# Antibody variants against 5-hydroxyisourate hydrolase

The target was 5-hydroxyisourate hydrolase: MNTITTHVLDTAVGKPATGVSISLEQHGSNGWQPVSKGSTDADGRIKDLTPQGLGAGQYRLVADLASFFAASGRETLYASAQIDFVLPEQGGHYHLPFLISPWSWSTYRGS

The starting antibody Fv, numbered sequentially along each chain, was: VH: QVQLVQSGAEVKKPGASVKVSCKASGYDFEFYSIHWVRQAPGQGLEWMGRINLYEGDTKYAPRLQDRVTMTRDTSTSTVYMELSSLRSEDTAVYYCARLGNPGYEDVDVWGQGTTVTVSS VL: DVVMTQSPLSLPVTLGQPASISCKSSQSLLSKFGYNALNWFQQRPGQSPRRLIYKASNRASGVPDRFSGSGSGTDFTLKISRVEAEDVGVYYCMQSLQDPYTFGQGTRLEIK

The two are predicted to dock like this:
Amino acid sequence: MNTITTHVLDTAVGKPATGVSISLEQHGSNGWQPVSKGSTDADGRIKDLTPQGLGAGQYRLVADLASFFAASGRETLYASAQIDFVLPEQGGHYHLPFLISPWSWSTYRGS
Amino acid sequence: QVQLVQSGAEVKKPGASVKVSCKASGYDFEFYSIHWVRQAPGQGLEWMGRINLYEGDTKYAPRLQDRVTMTRDTSTSTVYMELSSLRSEDTAVYYCARLGNPGYEDVDVWGQGTTVTVSS
Amino acid sequence: DVVMTQSPLSLPVTLGQPASISCKSSQSLLSKFGYNALNWFQQRPGQSPRRLIYKASNRASGVPDRFSGSGSGTDFTLKISRVEAEDVGVYYCMQSLQDPYTFGQGTRLEIK
Repeated sequence: MNTITTHVLDTAVGKPATGVSISLEQHGSNGWQPVSKGSTDADGRIKDLTPQGLGAGQYRLVADLASFFAASGRETLYASAQIDFVLPEQGGHYHLPFLISPWSWSTYRGS
Repeated sequence: QVQLVQSGAEVKKPGASVKVSCKASGYDFEFYSIHWVRQAPGQGLEWMGRINLYEGDTKYAPRLQDRVTMTRDTSTSTVYMELSSLRSEDTAVYYCARLGNPGYEDVDVWGQGTTVTVSS
Repeated sequence: DVVMTQSPLSLPVTLGQPASISCKSSQSLLSKFGYNALNWFQQRPGQSPRRLIYKASNRASGVPDRFSGSGSGTDFTLKISRVEAEDVGVYYCMQSLQDPYTFGQGTRLEIK
């Protein structure tokens, strides 16, 4: 089984992004299904995002950026940020963080 | 505990419609699709379709596509399957089922079945 | 539609002996992610079906280890190492690779 972790960093202020809604979804034959949901804690993380692990398949993490930036009175270009990824049958650990600001975001594969 | 509880038995005449309910409890209703499977007396299983409760999308078996409608009521955690223009060959036990997501759930959940009898 | 063909359709077995059920699909069930989208269900008399096996060889939670699944591509097998009285019922394979999901005809397992 695979495990996924994420971390949301607000690069505009150099701090973790607290209270960002994150959905983990799996792509199946009838579209996307939720797999896990959470909100980032004070450290910008979600504990137990994959409590039972993940099988092989196509997944995405979806972060609600608009609500996050609106809560601090900041205008943004982005409604959401989305990381689409594929997991293999053999197990692994994947850290997929969001580096966010009102006008730019990025991700990378951490460890 | 995770449960799917279906509405009671129905007797219908040919040409009528039937609407079977399936109430989910014990889990987050939107996390799983609900499938409908029927079984004519003494026969095998036939997949009728599913409703994706997260996005609301439906998929129907082509043989039934013009007669079946699946809907949801998220406030009551209930799915409905409606089959119109009933024929005698629609006599069957109708099951709702949560067939699981291979990445999370290895245990399926089935309703108790709803007997629909179509007779003239 | 993917056609699922089971054999045998009737399987009388002596209590305590092994049983084997074959399921063949009209096209490969190997997903692009490397698993086979083949399921086995058991339906005891008067009951709703329950899943025994998913992804061809994975036992569902609570399923006794005397049940095992094997195979890939188009050929799949369900085995019961020692049949018990509670195993009486009808067994179905089902593909979940593509819509519509399709079942085999069923195999009725009976004790001789």

All structures and effects of mutations were computed predictions, not measurements.

## 1. Heavy-chain Asn52

The first variant had phenylalanine in place of heavy-chain Asn52, which hydrogen-bonded to the backbone of target Asn30 and Trp32. It ranked worse than the starting design, which remained the template for further mutations. No reliable complex emerged, plausibly because a phenyl ring cannot make the amide's hydrogen bonds.

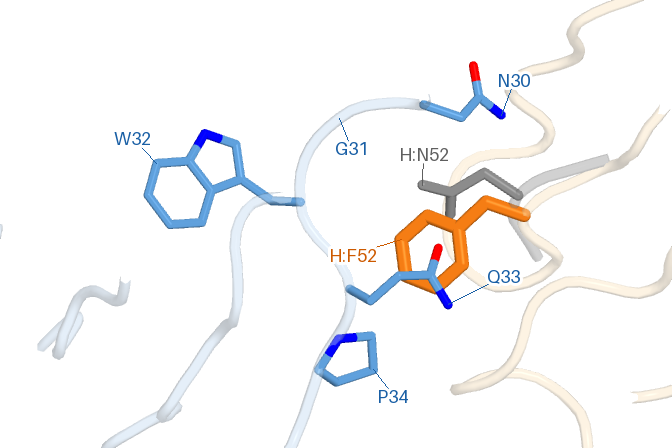
Phenylalanine (orange) in place of heavy-chain Asn52 (gray), overlaid on the template's pose beside target Asn30 to Pro34 (blue). Here and below, any dashes link polar atoms that lie close in one sampled model; some don't hold up in repeat predictions, and the text doesn't count them.

## 2. Heavy-chain Arg50 and Asn52

Histidine in place of heavy-chain Arg50 accompanied tyrosine in place of Asn52. The arginine had hydrogen-bonded to target Ser29 and rested against both it and Asn30. The calculation disfavored the pair, and the template stood. The binding geometry was uncertain, and neither mutation could be blamed alone.

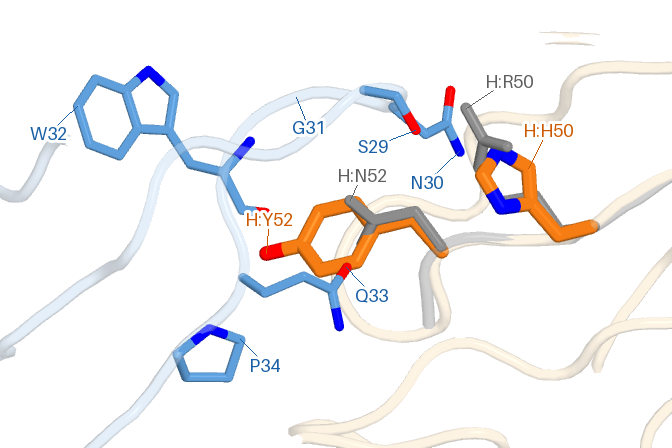
Histidine and tyrosine in place of heavy-chain Arg50 and Asn52, overlaid on the template's pose beside target Ser29 to Pro34.

## 3. Heavy-chain Arg50

This variant put lysine in place of heavy-chain Arg50, beside target Ser29 and Asn30. It ranked better and became the template. Lysine kept the bond to the serine's side chain and contact with Asn30, but lost the backbone bond. Heavy-chain Lys59 now also met target Asn30, while heavy-chain Phe31 lost target Lys37. A slimmer cation may have fitted this loop more easily.

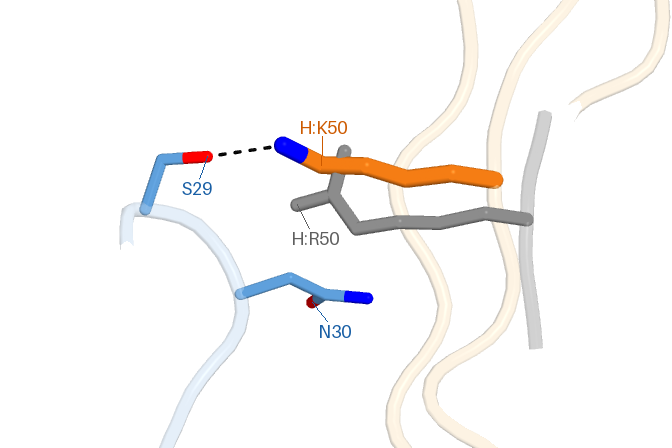
Lysine in place of heavy-chain Arg50, with target Ser29 and Asn30.

## 4. Heavy-chain Tyr32 and Asn52

Proline in place of heavy-chain Tyr32, which grazed target Gln33, was paired with aspartate in place of the backbone-binding heavy-chain Asn52. Predicted to be very harmful, the pair was dropped. No dependable pose resulted. Proline could have distorted its loop, and aspartate lacks asparagine's side-chain hydrogen-bond donor.

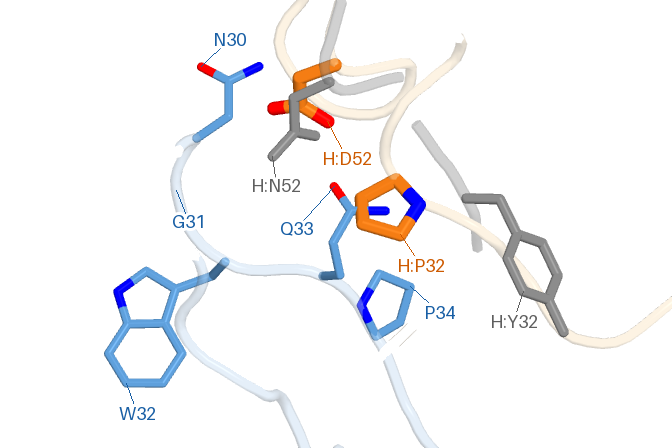
Proline and aspartate in place of heavy-chain Tyr32 and Asn52, overlaid on the template's pose near target Asn30 to Pro34.

## 5. Heavy-chain Tyr32

Aspartate was put in place of heavy-chain Tyr32, a marginal neighbor of target Gln33. The variant ranked far worse and was set aside. Its placement was unresolved, and so faint an original contact did not explain the penalty. The ring may have supported the antibody's own loops.

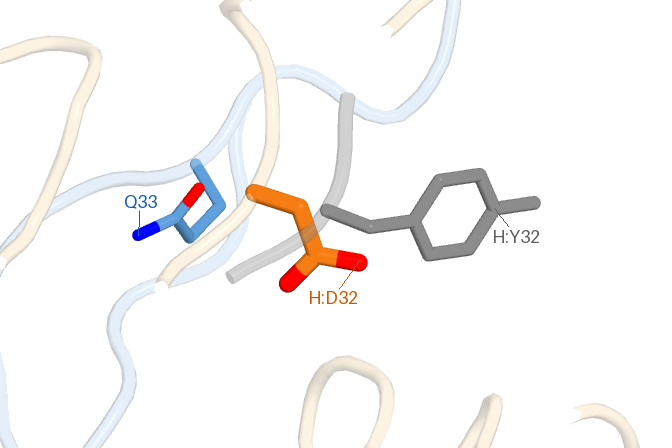
Aspartate in place of heavy-chain Tyr32, with target Gln33.

## 6. Heavy-chain Phe31 and Asn52

Tryptophan in place of heavy-chain Phe31, which lay against target Pro34, came with aspartate in place of heavy-chain Asn52. The combination was strongly disfavored and was not kept. No trustworthy complex was modelled. Losing the amide might have sufficed, so tryptophan's own effect remained unknown.

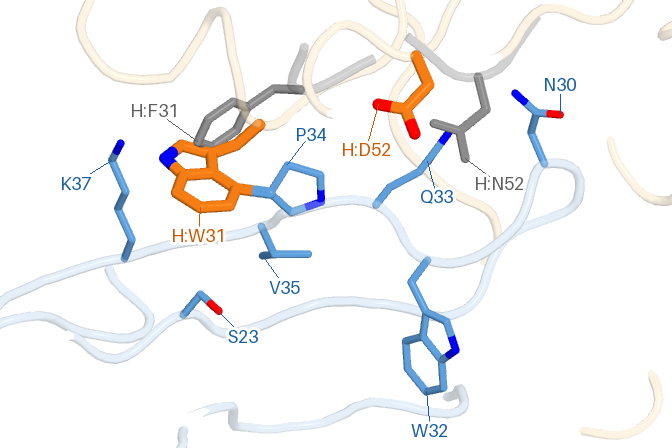
Tryptophan and aspartate in place of heavy-chain Phe31 and Asn52, near target Asn30, Trp32, Pro34 and Lys37.

## 7. Heavy-chain Leu53

The next mutation was threonine in place of heavy-chain Leu53, which had no consistent target contact. The calculation favored it, and it entered the template. Threonine hydrogen-bonded to target Gln33, as did the backbone of heavy-chain Glu30. A small hydroxyl-bearing residue probably suited the glutamine's amide better than a hydrocarbon did.

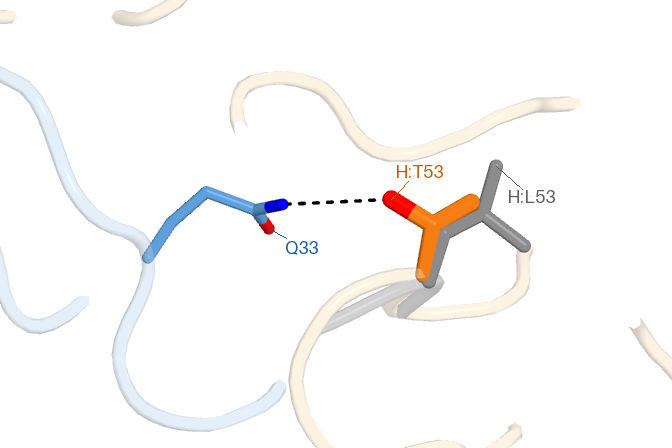
Threonine in place of heavy-chain Leu53, with target Gln33.

## 8. Heavy-chain Asn52

Histidine was tried in place of heavy-chain Asn52, the partner of the target backbone at Asn30 and Trp32. It was expected to hurt greatly, so asparagine stayed. The antibody could not be positioned with confidence. Although histidine can hydrogen-bond, its ring presumably could not reproduce the amide's geometry.

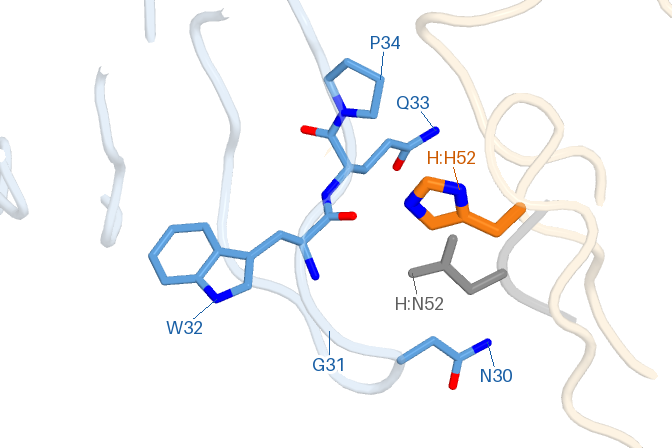
Histidine in place of heavy-chain Asn52, with target Asn30 to Pro34.

## 9. Heavy-chain Gly103 and Tyr104

This variant carried threonine in place of heavy-chain Gly103 and glutamine in place of Tyr104. The glycine had shared a backbone hydrogen bond with target Gly55, and the tyrosine had leaned on target Val35. The pair ranked better and was carried forward.

Both new residues only brushed the target, threonine around Val35 and Leu54, glutamine at Gln52. Elsewhere, heavy-chain Glu30 gained contact with target Pro34 and a salt bridge to Lys37, and the heavy-chain Ser33 backbone bonded to target Gln33. The benefit may have come from this resettling.

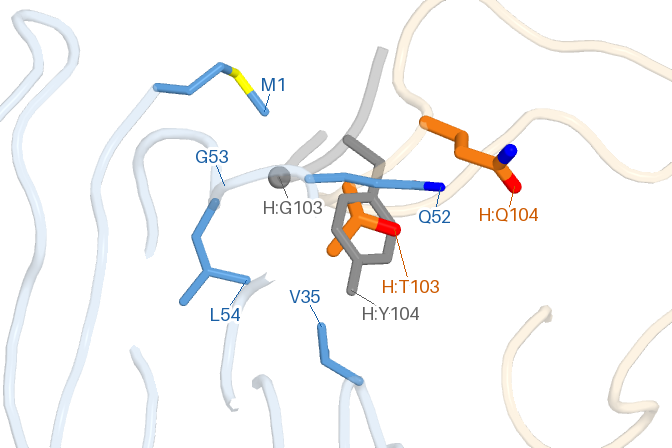
Threonine and glutamine in place of heavy-chain Gly103 and Tyr104, with the earlier antibody overlaid on the new pose near target Val35 and Gln52 to Leu54.

## 10. Heavy-chain Asp57 and light-chain Phe33

Threonine in place of heavy-chain Asp57 was combined with tyrosine in place of light-chain Phe33. The aspartate had touched target Asn30 and bonded to it through its own backbone; the phenylalanine had covered target Ala56, Gly57, Gln58 and Val86. Predicted to be helpful together, both mutations joined the template.

Threonine added hydrogen bonds to the backbone and side chain of target Asn30, while tyrosine kept the ring's contacts except Gln58. Heavy-chain Glu55 reached target Gly31, and heavy-chain Glu30 lost target Pro34 and Lys37. The added bonds were a plausible cause, though neither mutation was tested alone.

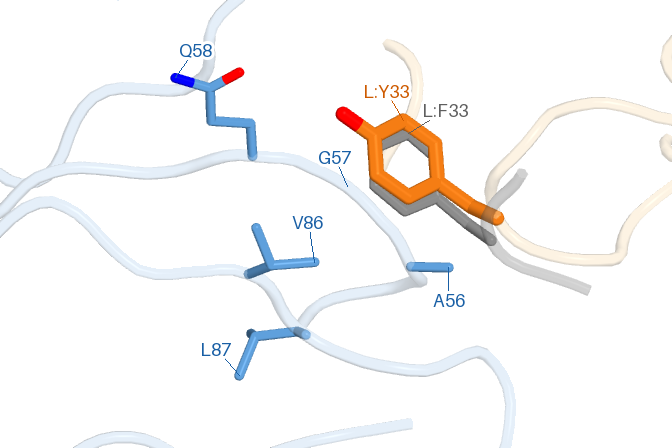
Tyrosine in place of light-chain Phe33, with target Ala56 to Gln58, Val86 and Leu87.

## 11. Heavy-chain Thr103

Glycine returned in place of heavy-chain Thr103, which had skimmed target Met1, Val35 and Leu54. This variant was favored and became the template. Glycine itself made little contact, but heavy-chain Gln104 now lay against target Leu54 and bonded to the Gly55 backbone. The heavy-chain Pro102 backbone bonded to target Gln26, although that of heavy-chain Thr57 released target Asn30. Glycine's flexibility probably let its neighbors settle, suggesting that threonine had not driven the gain in variant 9.

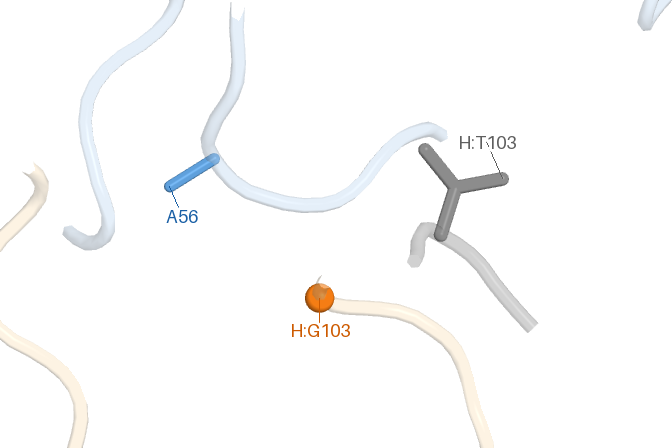
Glycine in place of heavy-chain Thr103, with the earlier antibody overlaid on the new pose near target Ala56.

## 12. Heavy-chain Ser33 and Pro102

Aspartate in place of heavy-chain Ser33 came with arginine in place of Pro102. The serine had bonded to target Gln33 through both backbone and side chain, and the proline's backbone to target Gln26. The variant ranked far worse and was discarded.

Arginine added bonds to the target backbone at His27 and Ala56. However, aspartate kept only a side-chain bond to target Gln33, and heavy-chain Gln104 lost target Leu54 and Gly55. The new bonds apparently did not repay these losses or the cost of accommodating new charges.

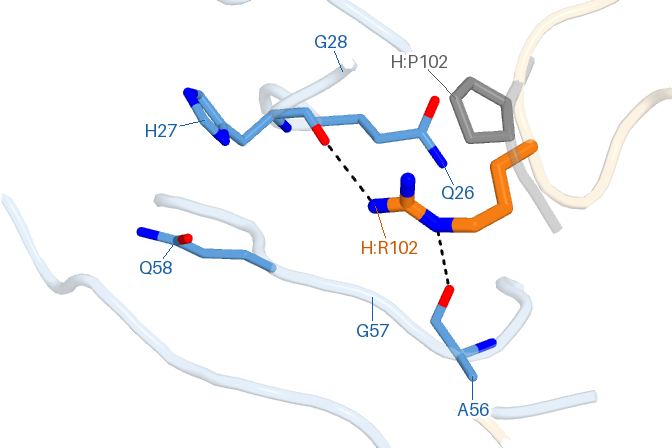
Arginine in place of heavy-chain Pro102, with target Gln26 to Gly28 and Ala56 to Gln58.

## 13. Heavy-chain Ile51 and light-chain Tyr33

Tyrosine in place of heavy-chain Ile51, which scarcely reached target Asn30, accompanied serine in place of light-chain Tyr33, which spanned target Ala56, Gly57 and Val86. The pair was expected to hurt, leaving the template unchanged. The new tyrosine remained peripheral, and serine retained only Ala56. Lost aromatic packing was a likely, though unisolated, cause.

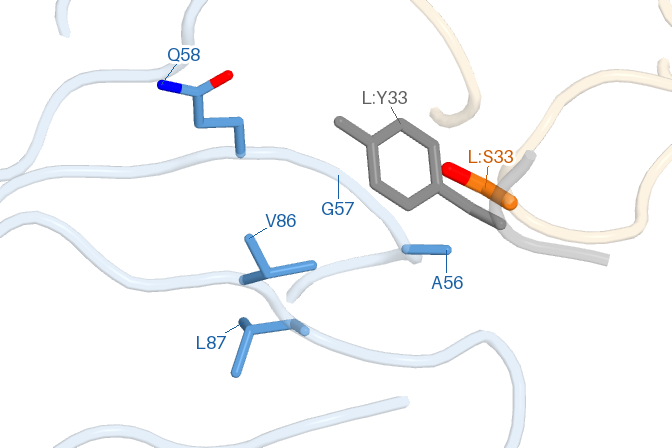
Serine in place of light-chain Tyr33, with target Ala56 to Gln58, Val86 and Leu87.

## 14. Heavy-chain Asn52 and light-chain Tyr35

Glycine in place of the backbone-binding heavy-chain Asn52 was joined by phenylalanine in place of light-chain Tyr35, which contacted target Ala56 and Glu89. The calculation strongly disfavored the variant, and neither mutation was kept. Glycine lost asparagine's hydrogen bonds, phenylalanine lost target Glu89, and heavy-chain Ser33 no longer bonded to target Gln33. Removing the amide may have loosened the surrounding network, though the light-chain mutation could have contributed.

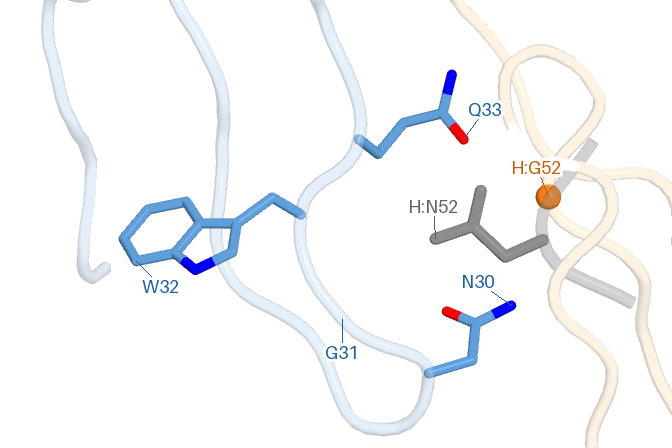
Glycine in place of heavy-chain Asn52, with target Asn30 to Gln33.

## 15. Heavy-chain Asn52

Serine was put in place of heavy-chain Asn52, which still bridged the backbone of target Asn30 and Trp32. It was predicted to be very harmful and was not adopted. Serine bonded to target Gln33 instead, while heavy-chain Thr53 and the Ser33 backbone lost their bonds to that residue. A short hydroxyl apparently could not span the sites that the amide had linked.

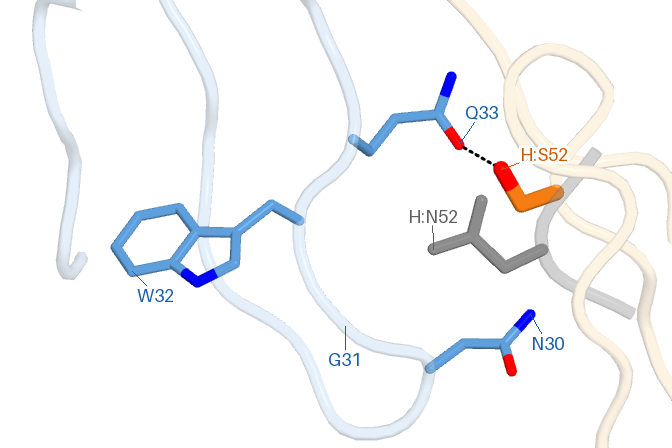
Serine in place of heavy-chain Asn52, with target Asn30 to Gln33.

## What the predictions favored

Variant 11 was the best overall and ranked far better than the start. It differed by heavy-chain Lys50, Thr53, Thr57 and Gln104, and light-chain Tyr33, and its interface was predicted with confidence.

Its sequence was: VH: QVQLVQSGAEVKKPGASVKVSCKASGYDFEFYSIHWVRQAPGQGLEWMGKINTYEGTTKYAPRLQDRVTMTRDTSTSTVYMELSSLRSEDTAVYYCARLGNPGQEDVDVWGQGTTVTVSS VL: DVVMTQSPLSLPVTLGQPASISCKSSQSLLSKYGYNALNWFQQRPGQSPRRLIYKASNRASGVPDRFSGSGSGTDFTLKISRVEAEDVGVYYCMQSLQDPYTFGQGTRLEIK

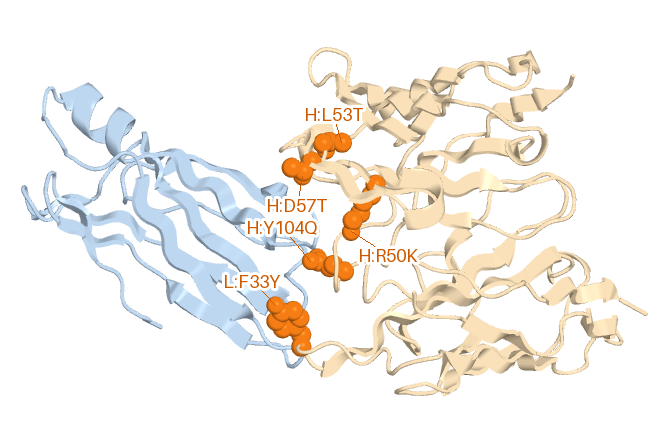
The final complex, with the target pale blue, the antibody pale orange and side chains differing from the start as orange spheres.

Along target Ser29 to Gln33, the predictions favored precisely placed polar groups from the heavy chain: asparagine at 52 for the target backbone, lysine over arginine at 50, and small hydroxyl residues at 33, 53 and 57. Of those hydroxyl residues, only Thr53 was tested alone.

Aromatic rings supplied packing nearby, with heavy-chain Phe31 along target Pro34 to Lys37, and light-chain Tyr33 and Tyr35 around target Ala56. Light-chain Lys55 formed a salt bridge with target Glu89. Beside target Leu54 and Gly55, the favored heavy-chain arrangement was a flexible Gly103 followed by Gln104.

The clearest things to avoid were replacing heavy-chain Asn52, whether with a larger or a smaller residue, and putting aspartate in place of heavy-chain Tyr32. Paired mutations argued less directly against charges at heavy-chain 33 and 102, and against removing the ring at light-chain 33.